User: A tryptophan sits on a helix of bacterial acylphosphatase, in the patch this nanobody is modelled to cover. How do the two proteins meet?

Target: MLARHLILHGKVQGVFYRNWTVETARSLGLAGWVRNLADGTVEAHLEGDEGKVARMIEAMRDGPPRARVDRIEQRDAAPQTLQSFERR

Starting nanobody: EVQLVESGGGVVQPGGSLRLSCAASGFTIRGQYMYWYRQAAGIERELIAAIFGRGSTGYVDSVKGRFTISRDNSENTMYLQMNSLRAEDTGLYYCATHRPGRIGREPDYWGQGTLVTVSS

Modelled complex:
């Protein structure tokens, strides 16, 4: 069980990023959440298997078509023991 | 051989409706991330709608509330229902997807497009 907190910078709002993130994280069996922040960034919490979390982060560097991810800030987070991946 | 074939384009008056189809062969569309793009004259292709593996959808603001993307797994076909059409919706409409098992940024497979003309 690994948990990571992310802030994604770039053209990440208005490009289906949150819905793409929910779908992709769920397909990898991850729990967590994703939301838009007022400053134009996307914030996410990922938790689950370490290999699946790493794979999810690599997928998030690409994102859906039309997204441009310039930088992902990452830090370790405490697991919240969530049961699903939700858009917030 | 993977193929995507669009159909259903035509000439329609402003305010009218069209339903586009994207028939897929050579792979199963269930679980695929699939997209509709459109291209107006002199402009780059733009993504307008997406349907994801578990069936959630996304739309750009210019079509939200007017267009509905859907798919029928039993017919291996994706659809775009277009209502309240406007002159600015005129263009060549493409469906697109990734190779099975891929979720890269750029779609790998594209149809040849179907023309939609909205004019009085």
């Amino acid at each position: 069980m690994l948990a990571r907190h992310l802030i994604l910078h770039g053209k990440v709002q208005g490009v289906f990023y949150r819905n793409w993130t929910v779908e992709t994280a769920r397909s990898l069996g991850l729990a967590g959440w994703v939301r838009n922040l007022a400053d134009g960034t996307v914030e996410a919490h990922l938790e689950g298997d370490e290999g699946k979390v790493a794979r999810m982060i690599e997928a998030m560097r690409d994102g859906p078509p039309r997204a441009r991810v310039d930088r992902i800030e990452q830090r370790d987070a405490a697991p919240q023991t969530l049961q699903s991946f939700e858009r917030r | 051989e993977v193929q995507l074939v669009e159909s259903g384009g035509g000439v329609v008056q402003p305010g009218g409706s069209l339903r586009l189809s994207c028939a897929a062969s050579g792979f199963t569309i269930r679980g695929q991330y699939m997209y509709w793009y459109r291209q107006a004259a002199g402009i780059e292709r733009e993504l307008i709608a997406a349907i994801f593996g578990r069936g959630s959808t996304g739309y750009v603001d210019s079509v939200k509330g007017r267009f509905t993307i859907s798919r029928d797994n039993s017919e291996n076909t994706m659809y775009l229902q277009m209502n309240s059409l406007r002159a600015e919706d005129t263009g060549l409409y493409y469906c697109a997807t990734h190779r099975p098992g891929r979720i890269g940024r750029e779609p790998d497979y594209w149809g040849q497009g179907t023309l939609v003309t909205v004019s009085s």

Reply: That is target Trp20, numbering each chain sequentially rather than by an antibody scheme. Binder Tyr33 in CDR1 and Phe52 in CDR2 rest against it, and CDR2 follows the helix past target Asn19, Glu23 and Arg26. Binder Tyr35, Leu47, Ala50 and Arg105 reach the target loops carrying Phe16, Asp62 and Pro65. All structures and binding effects here are computed, not measured.

User: Taking this as the parent, what does binder Tyr59 to Trp do?

Reply: It is predicted to impair binding, so the parent stays. Tyr59, in CDR2, only grazes target Phe16. The design with the larger ring cannot be placed reliably on the target, and so slight an original contact does not explain why.

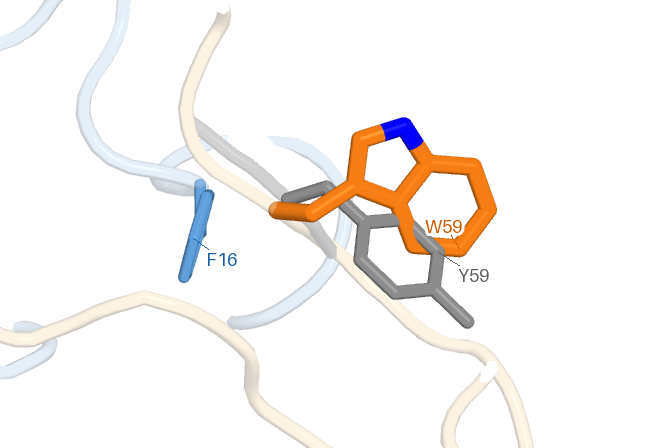
Binder Tyr59 to Trp beside target Phe16, with the old side chain gray, the new one orange and target residues blue. Each close-up shows one of several predicted models, with close polar atoms joined by dashes; the discussion ignores those that don't recur across predictions.

User: And binder Arg54 to Asn?

Reply: Predicted binding is greatly reduced. Arg54 lies against target Glu23 and Arg26, and its backbone hydrogen-bonds to Glu23. Asparagine removes a positive charge near Arg26, yet leaves no dependable model of the complex. A short polar side chain may cover this part of the helix too poorly.

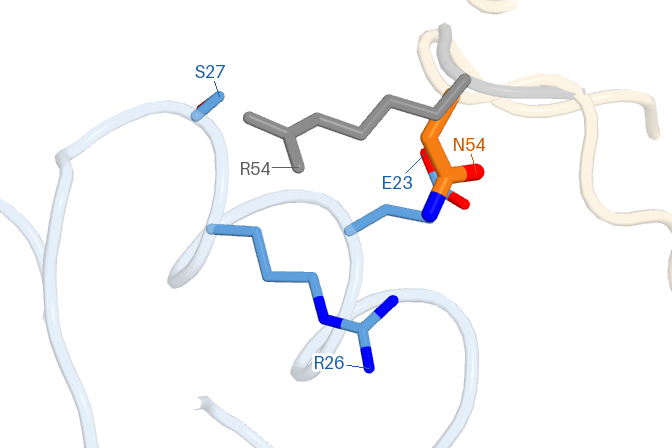
Binder Arg54 to Asn, overlaid on the parent's pose, with target Glu23, Arg26 and Ser27.

User: What about Tyr35 to Phe with Gly53 to Ser in the binder?

Reply: This design scores below the parent. Tyr35 contacts target Pro65, while Gly53 just brushes target Glu23. One mutation removes a hydroxyl and the other adds a small polar side chain, but the resulting placement is uncertain and neither can be blamed alone.

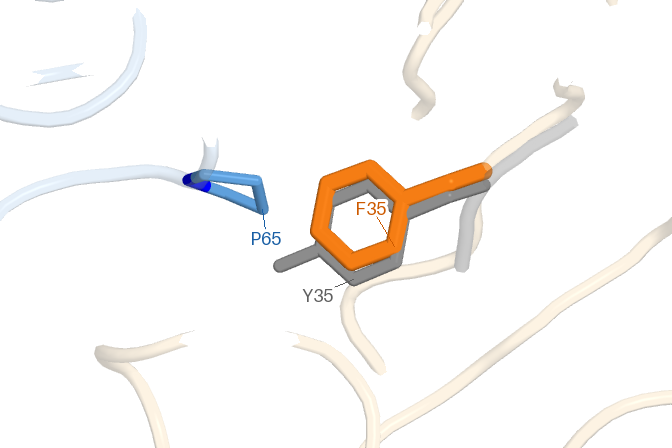
Binder Tyr35 to Phe next to target Pro65.

User: Binder Phe52 to Arg with Arg54 to Gln?

Reply: The pair is predicted to be very harmful. The Phe52 ring nestles among target Phe16, Asn19, Trp20 and Glu23, where a flexible, charged arginine is plausibly a poor substitute. However, Arg54 changes too, and there is no trustworthy structure to inspect.

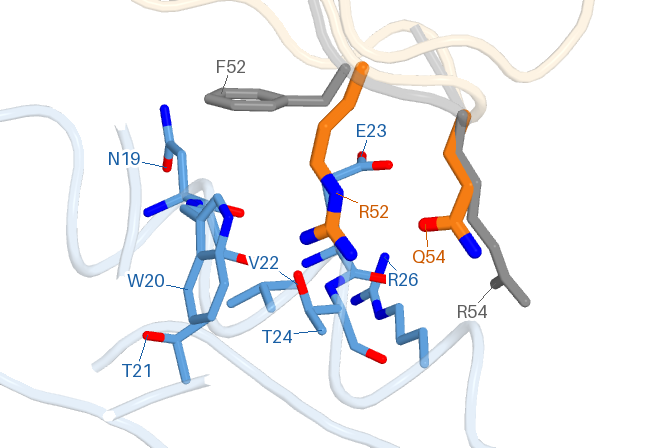
Binder Phe52 to Arg and Arg54 to Gln, overlaid on the parent's pose, with target residues including Asn19, Trp20, Glu23 and Arg26.

User: How does binder Gly53 to Asn fare?

Reply: Predicted binding is about unchanged, and the parent is kept. Asn53 leans on target Glu23 and hydrogen-bonds to its backbone and to target Ser27, while the binder's Gly55 backbone also bonds to Glu23. These gains may be offset by two lost hydrogen bonds, from binder Tyr33 to the target Thr24 backbone and from the binder Thr57 backbone to target Asn19.

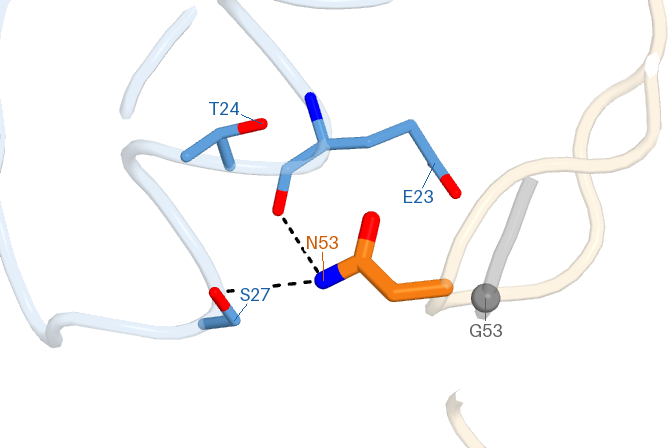
Binder Gly53 to Asn with target Glu23, Thr24 and Ser27.

User: What if binder Tyr33 goes to Ile and Arg54 to Tyr?

Reply: Together they are predicted to impair binding. Tyr33 touches target Trp20 and hydrogen-bonds to target Thr24, and isoleucine has neither its ring nor its hydroxyl. That could matter, as could replacing Arg54 beside target Glu23, but the new complex is too uncertain to tell.

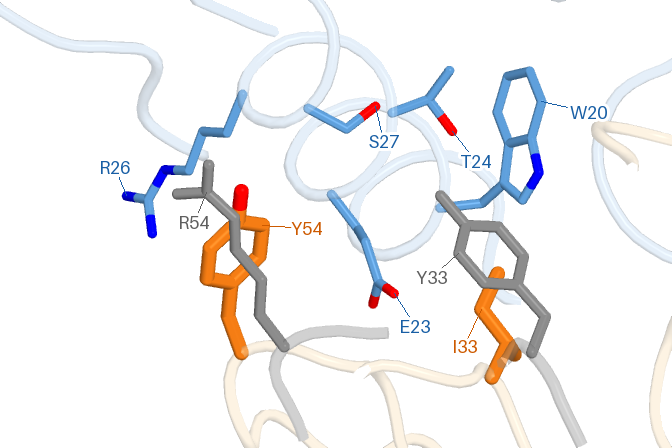
Binder Tyr33 to Ile and Arg54 to Tyr with target Trp20, Glu23, Thr24 and Arg26.

User: And binder Gly53 to Arg?

Reply: It scores below the parent, with no convincing bound arrangement. Glycine sits at the edge of target Glu23. Since asparagine is tolerated there, the trouble may be arginine's length or charge.

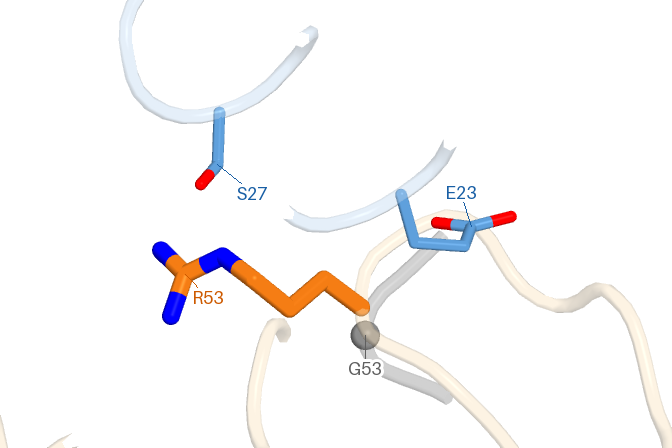
Binder Gly53 to Arg near target Glu23 and Ser27.

User: Binder Phe52 to Tyr with Arg54 to His?

Reply: Predicted binding falls sharply. Tyrosine adds a hydroxyl to the ring beside target Trp20, and histidine shortens the side chain lying along target Glu23 and Arg26. Either could be responsible, and the new contacts cannot be assigned reliably.

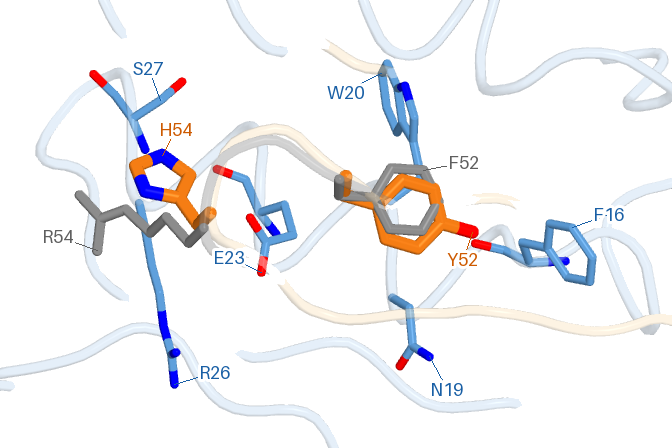
Binder Phe52 to Tyr and Arg54 to His, overlaid on the parent's pose, with target Phe16, Trp20, Glu23 and Arg26.

User: What does binder Ser56 to Ile do?

Reply: It is predicted to improve binding greatly, and this design becomes the parent. Serine touches and hydrogen-bonds to target Glu23. Isoleucine spreads across target Asn19, Val22 and Glu23, bonding to Glu23 through its backbone, so the gain probably comes from a branched nonpolar group covering more of the helix.

Elsewhere, binder Ile103 gains contact and a backbone hydrogen bond with target Trp20, and binder Arg54 meets target Ser27, its charge no longer close to Arg26. Binder Phe52 loses target Phe16, and binder Tyr33 loses its bond to the Thr24 backbone.

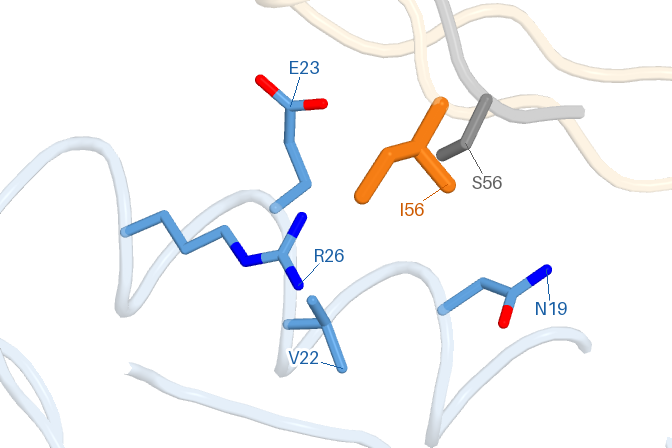
Binder Ser56 to Ile with target Asn19, Val22, Glu23 and Arg26.

User: And binder Ile56 to Lys?

Reply: That scores far below the parent. Lysine still reaches target Asn19, Val22 and Glu23, but the backbone bond to Glu23 disappears. Binder Tyr33 and Ile103 lose contact with target Glu23 and Thr24 respectively, although binder Arg54 regains target Arg26. Despite the nearby glutamate, this spot seems to prefer nonpolar bulk to a positive charge.

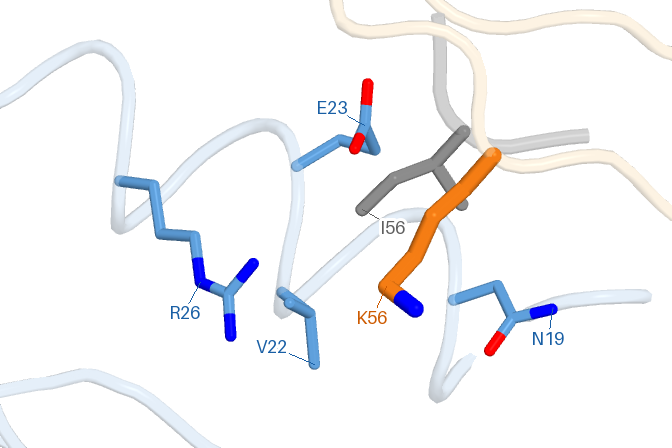
Binder Ile56 to Lys with target Asn19, Val22, Glu23 and Arg26.

User: How about binder Arg54 to Leu with Gly58 to Ala?

Reply: Predicted binding is improved, and both mutations carry forward. Leu54 keeps the backbone bond to target Glu23 and the contacts with Glu23 and Ser27, and also lies against Arg26 without bringing a like charge. Ala58 sets a methyl group on target Phe16, which glycine hardly reaches. Either or both may supply the gain.

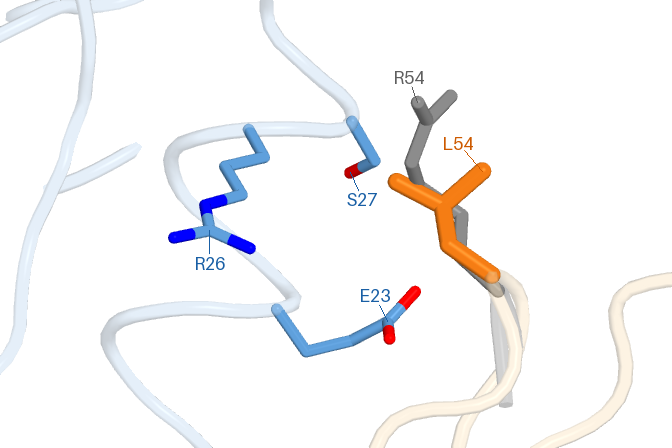
Binder Arg54 to Leu with target Glu23, Arg26 and Ser27.

User: Binder Phe52 to Ser with Arg105 to Met?

Reply: This is predicted to impair binding severely. Serine removes the ring that meets target Asn19, Trp20 and Glu23, while methionine removes a CDR3 charge beside target Asp62. The design has no well-defined position on the target, and the two effects cannot be separated.

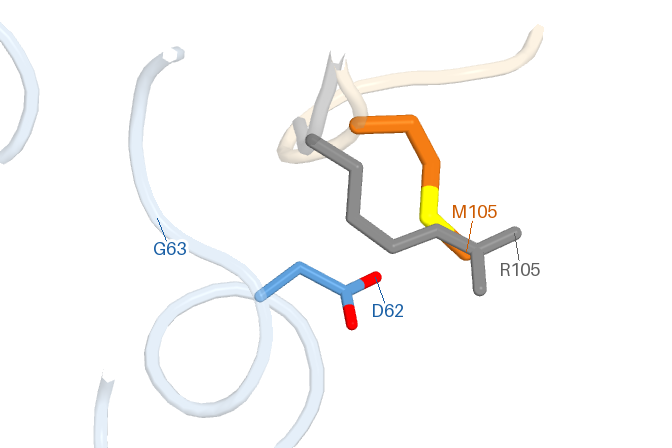
Binder Arg105 to Met, overlaid on the parent's pose, with target Asp62 and Gly63.

User: What about binder Gly53 to Ser with Tyr59 to Gly?

Reply: The design scores far below the parent. Ser53 hydrogen-bonds to target Glu23, as the glycine backbone does in the parent, and position 59 still only skims target Phe16. Binder Ile103 loses target Thr24, but these small shifts do not explain so large a drop.

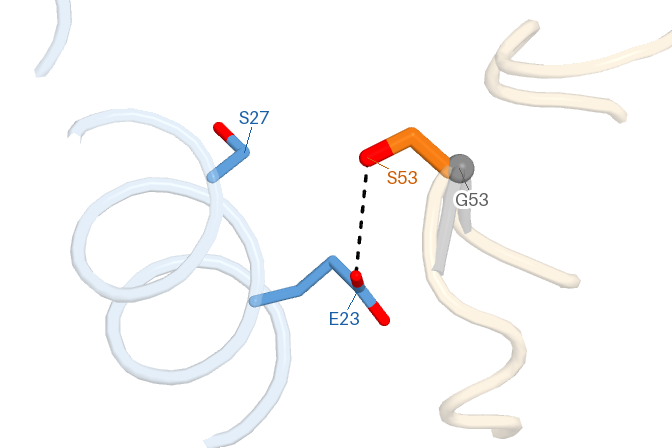
Binder Gly53 to Ser with target Glu23 and Ser27.

User: And binder Leu54 to Lys with Arg105 to Gly?

Reply: The pair is predicted to be harmless but no real help, so the parent stays. Lys54 keeps target Glu23 and Ser27 but loses Arg26. Gly105 gives up target Asp62 while preserving the backbone-to-backbone bond with target Gly63. Also lost are the binder Gly53 bond to Glu23 and the contacts of binder Ile103 with target Trp20 and binder Glu106 with target Pro65. The mutations could each be neutral or could cancel.

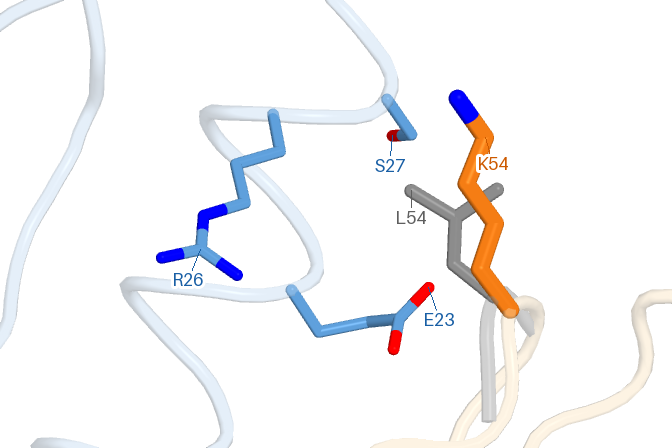
Binder Leu54 to Lys with target Glu23, Arg26 and Ser27.

User: Binder Gly104 to Lys with Glu106 to Asp?

Reply: Predicted binding is much reduced. Glu106 lies against target Pro65 and hydrogen-bonds to the target Arg66 backbone, whereas the shorter aspartate loses that bond and scarcely reaches Pro65. Lys104 merely brushes target Gly63. The backbone bonds from binder Ile56 to target Glu23 and binder Ile103 to target Trp20 also go, as does binder Leu54's contact with target Ser27. One or both CDR3 mutations may therefore shift the wider interface.

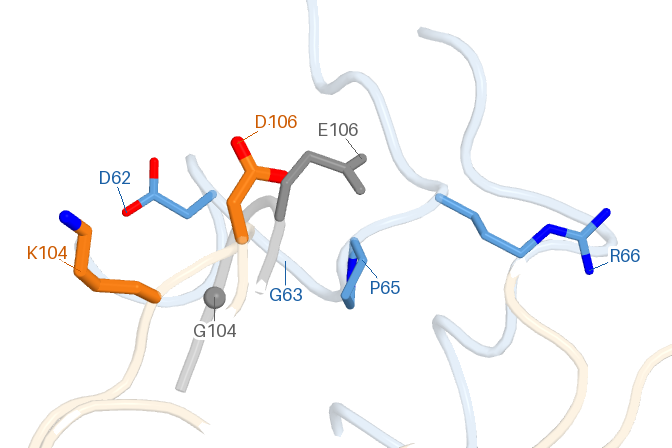
Binder Gly104 to Lys and Glu106 to Asp with target Asp62, Gly63, Pro65 and Arg66.

User: What do binder Ala58 to Asp and Arg105 to Gly do?

Reply: They are predicted to be helpful, and this design becomes the parent. Asp58 stays against target Phe16 and adds contact and a hydrogen bond with target Asn19, whose amide suits a carboxylate. Gly105 again keeps the bond to target Gly63 and loses Asp62, and binder Glu106 loses target Pro65. The Asn19 bond is a plausible source of the gain, though neither mutation appears alone.

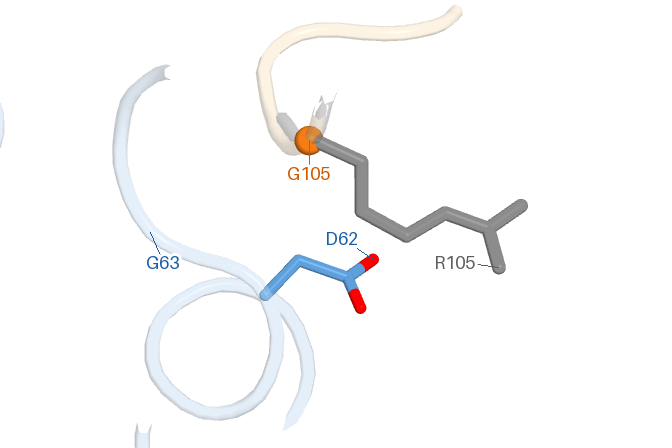
Binder Arg105 to Gly with target Asp62 and Gly63.

User: Which design ranks highest overall?

Reply: The one combining Arg54 to Leu, Ser56 to Ile, Gly58 to Asp and Arg105 to Gly. Its predicted binding is far better than the starting nanobody's, and its interface is modelled with confidence.

Its sequence: EVQLVESGGGVVQPGGSLRLSCAASGFTIRGQYMYWYRQAAGIERELIAAIFGLGITDYVDSVKGRFTISRDNSENTMYLQMNSLRAEDTGLYYCATHRPGRIGGEPDYWGQGTLVTVSS

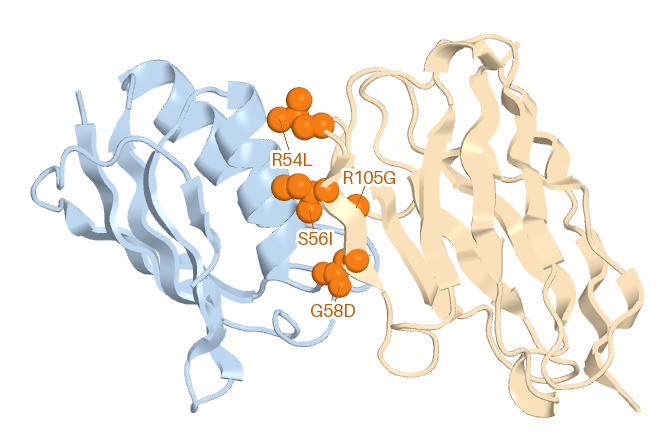
The whole final complex, with the target pale blue, the binder pale orange and side chains that differ from the start as orange spheres.

User: So what does this target want from a binder?

Reply: The predictions favor a CDR2 fitted closely to the target helix, with backbone hydrogen bonds to Asn19 and Glu23. The clearest preference is for a branched nonpolar side chain at binder position 56, over target Val22. Leucine at binder position 54 and aspartate at 58 are favored too, though each arrives with another mutation.

Binder Tyr33 and Phe52 supply aromatic rings against target Trp20, and every design replacing either scores lower, always alongside a second change. Binder Leu47, Ala50 and Val60 cover target Phe16, while binder Tyr35 and Pro107 meet target Pro65. In CDR3, Ile103 and Gly105 bond through their backbones, and Glu106 is long enough to reach the target Arg66 backbone.

In the binder, the predictions argue against lysine at 56, asparagine at 54, arginine at 53 and tryptophan at 59, and against pairing Ser53 with Phe35 or Gly59, or Lys104 with Asp106.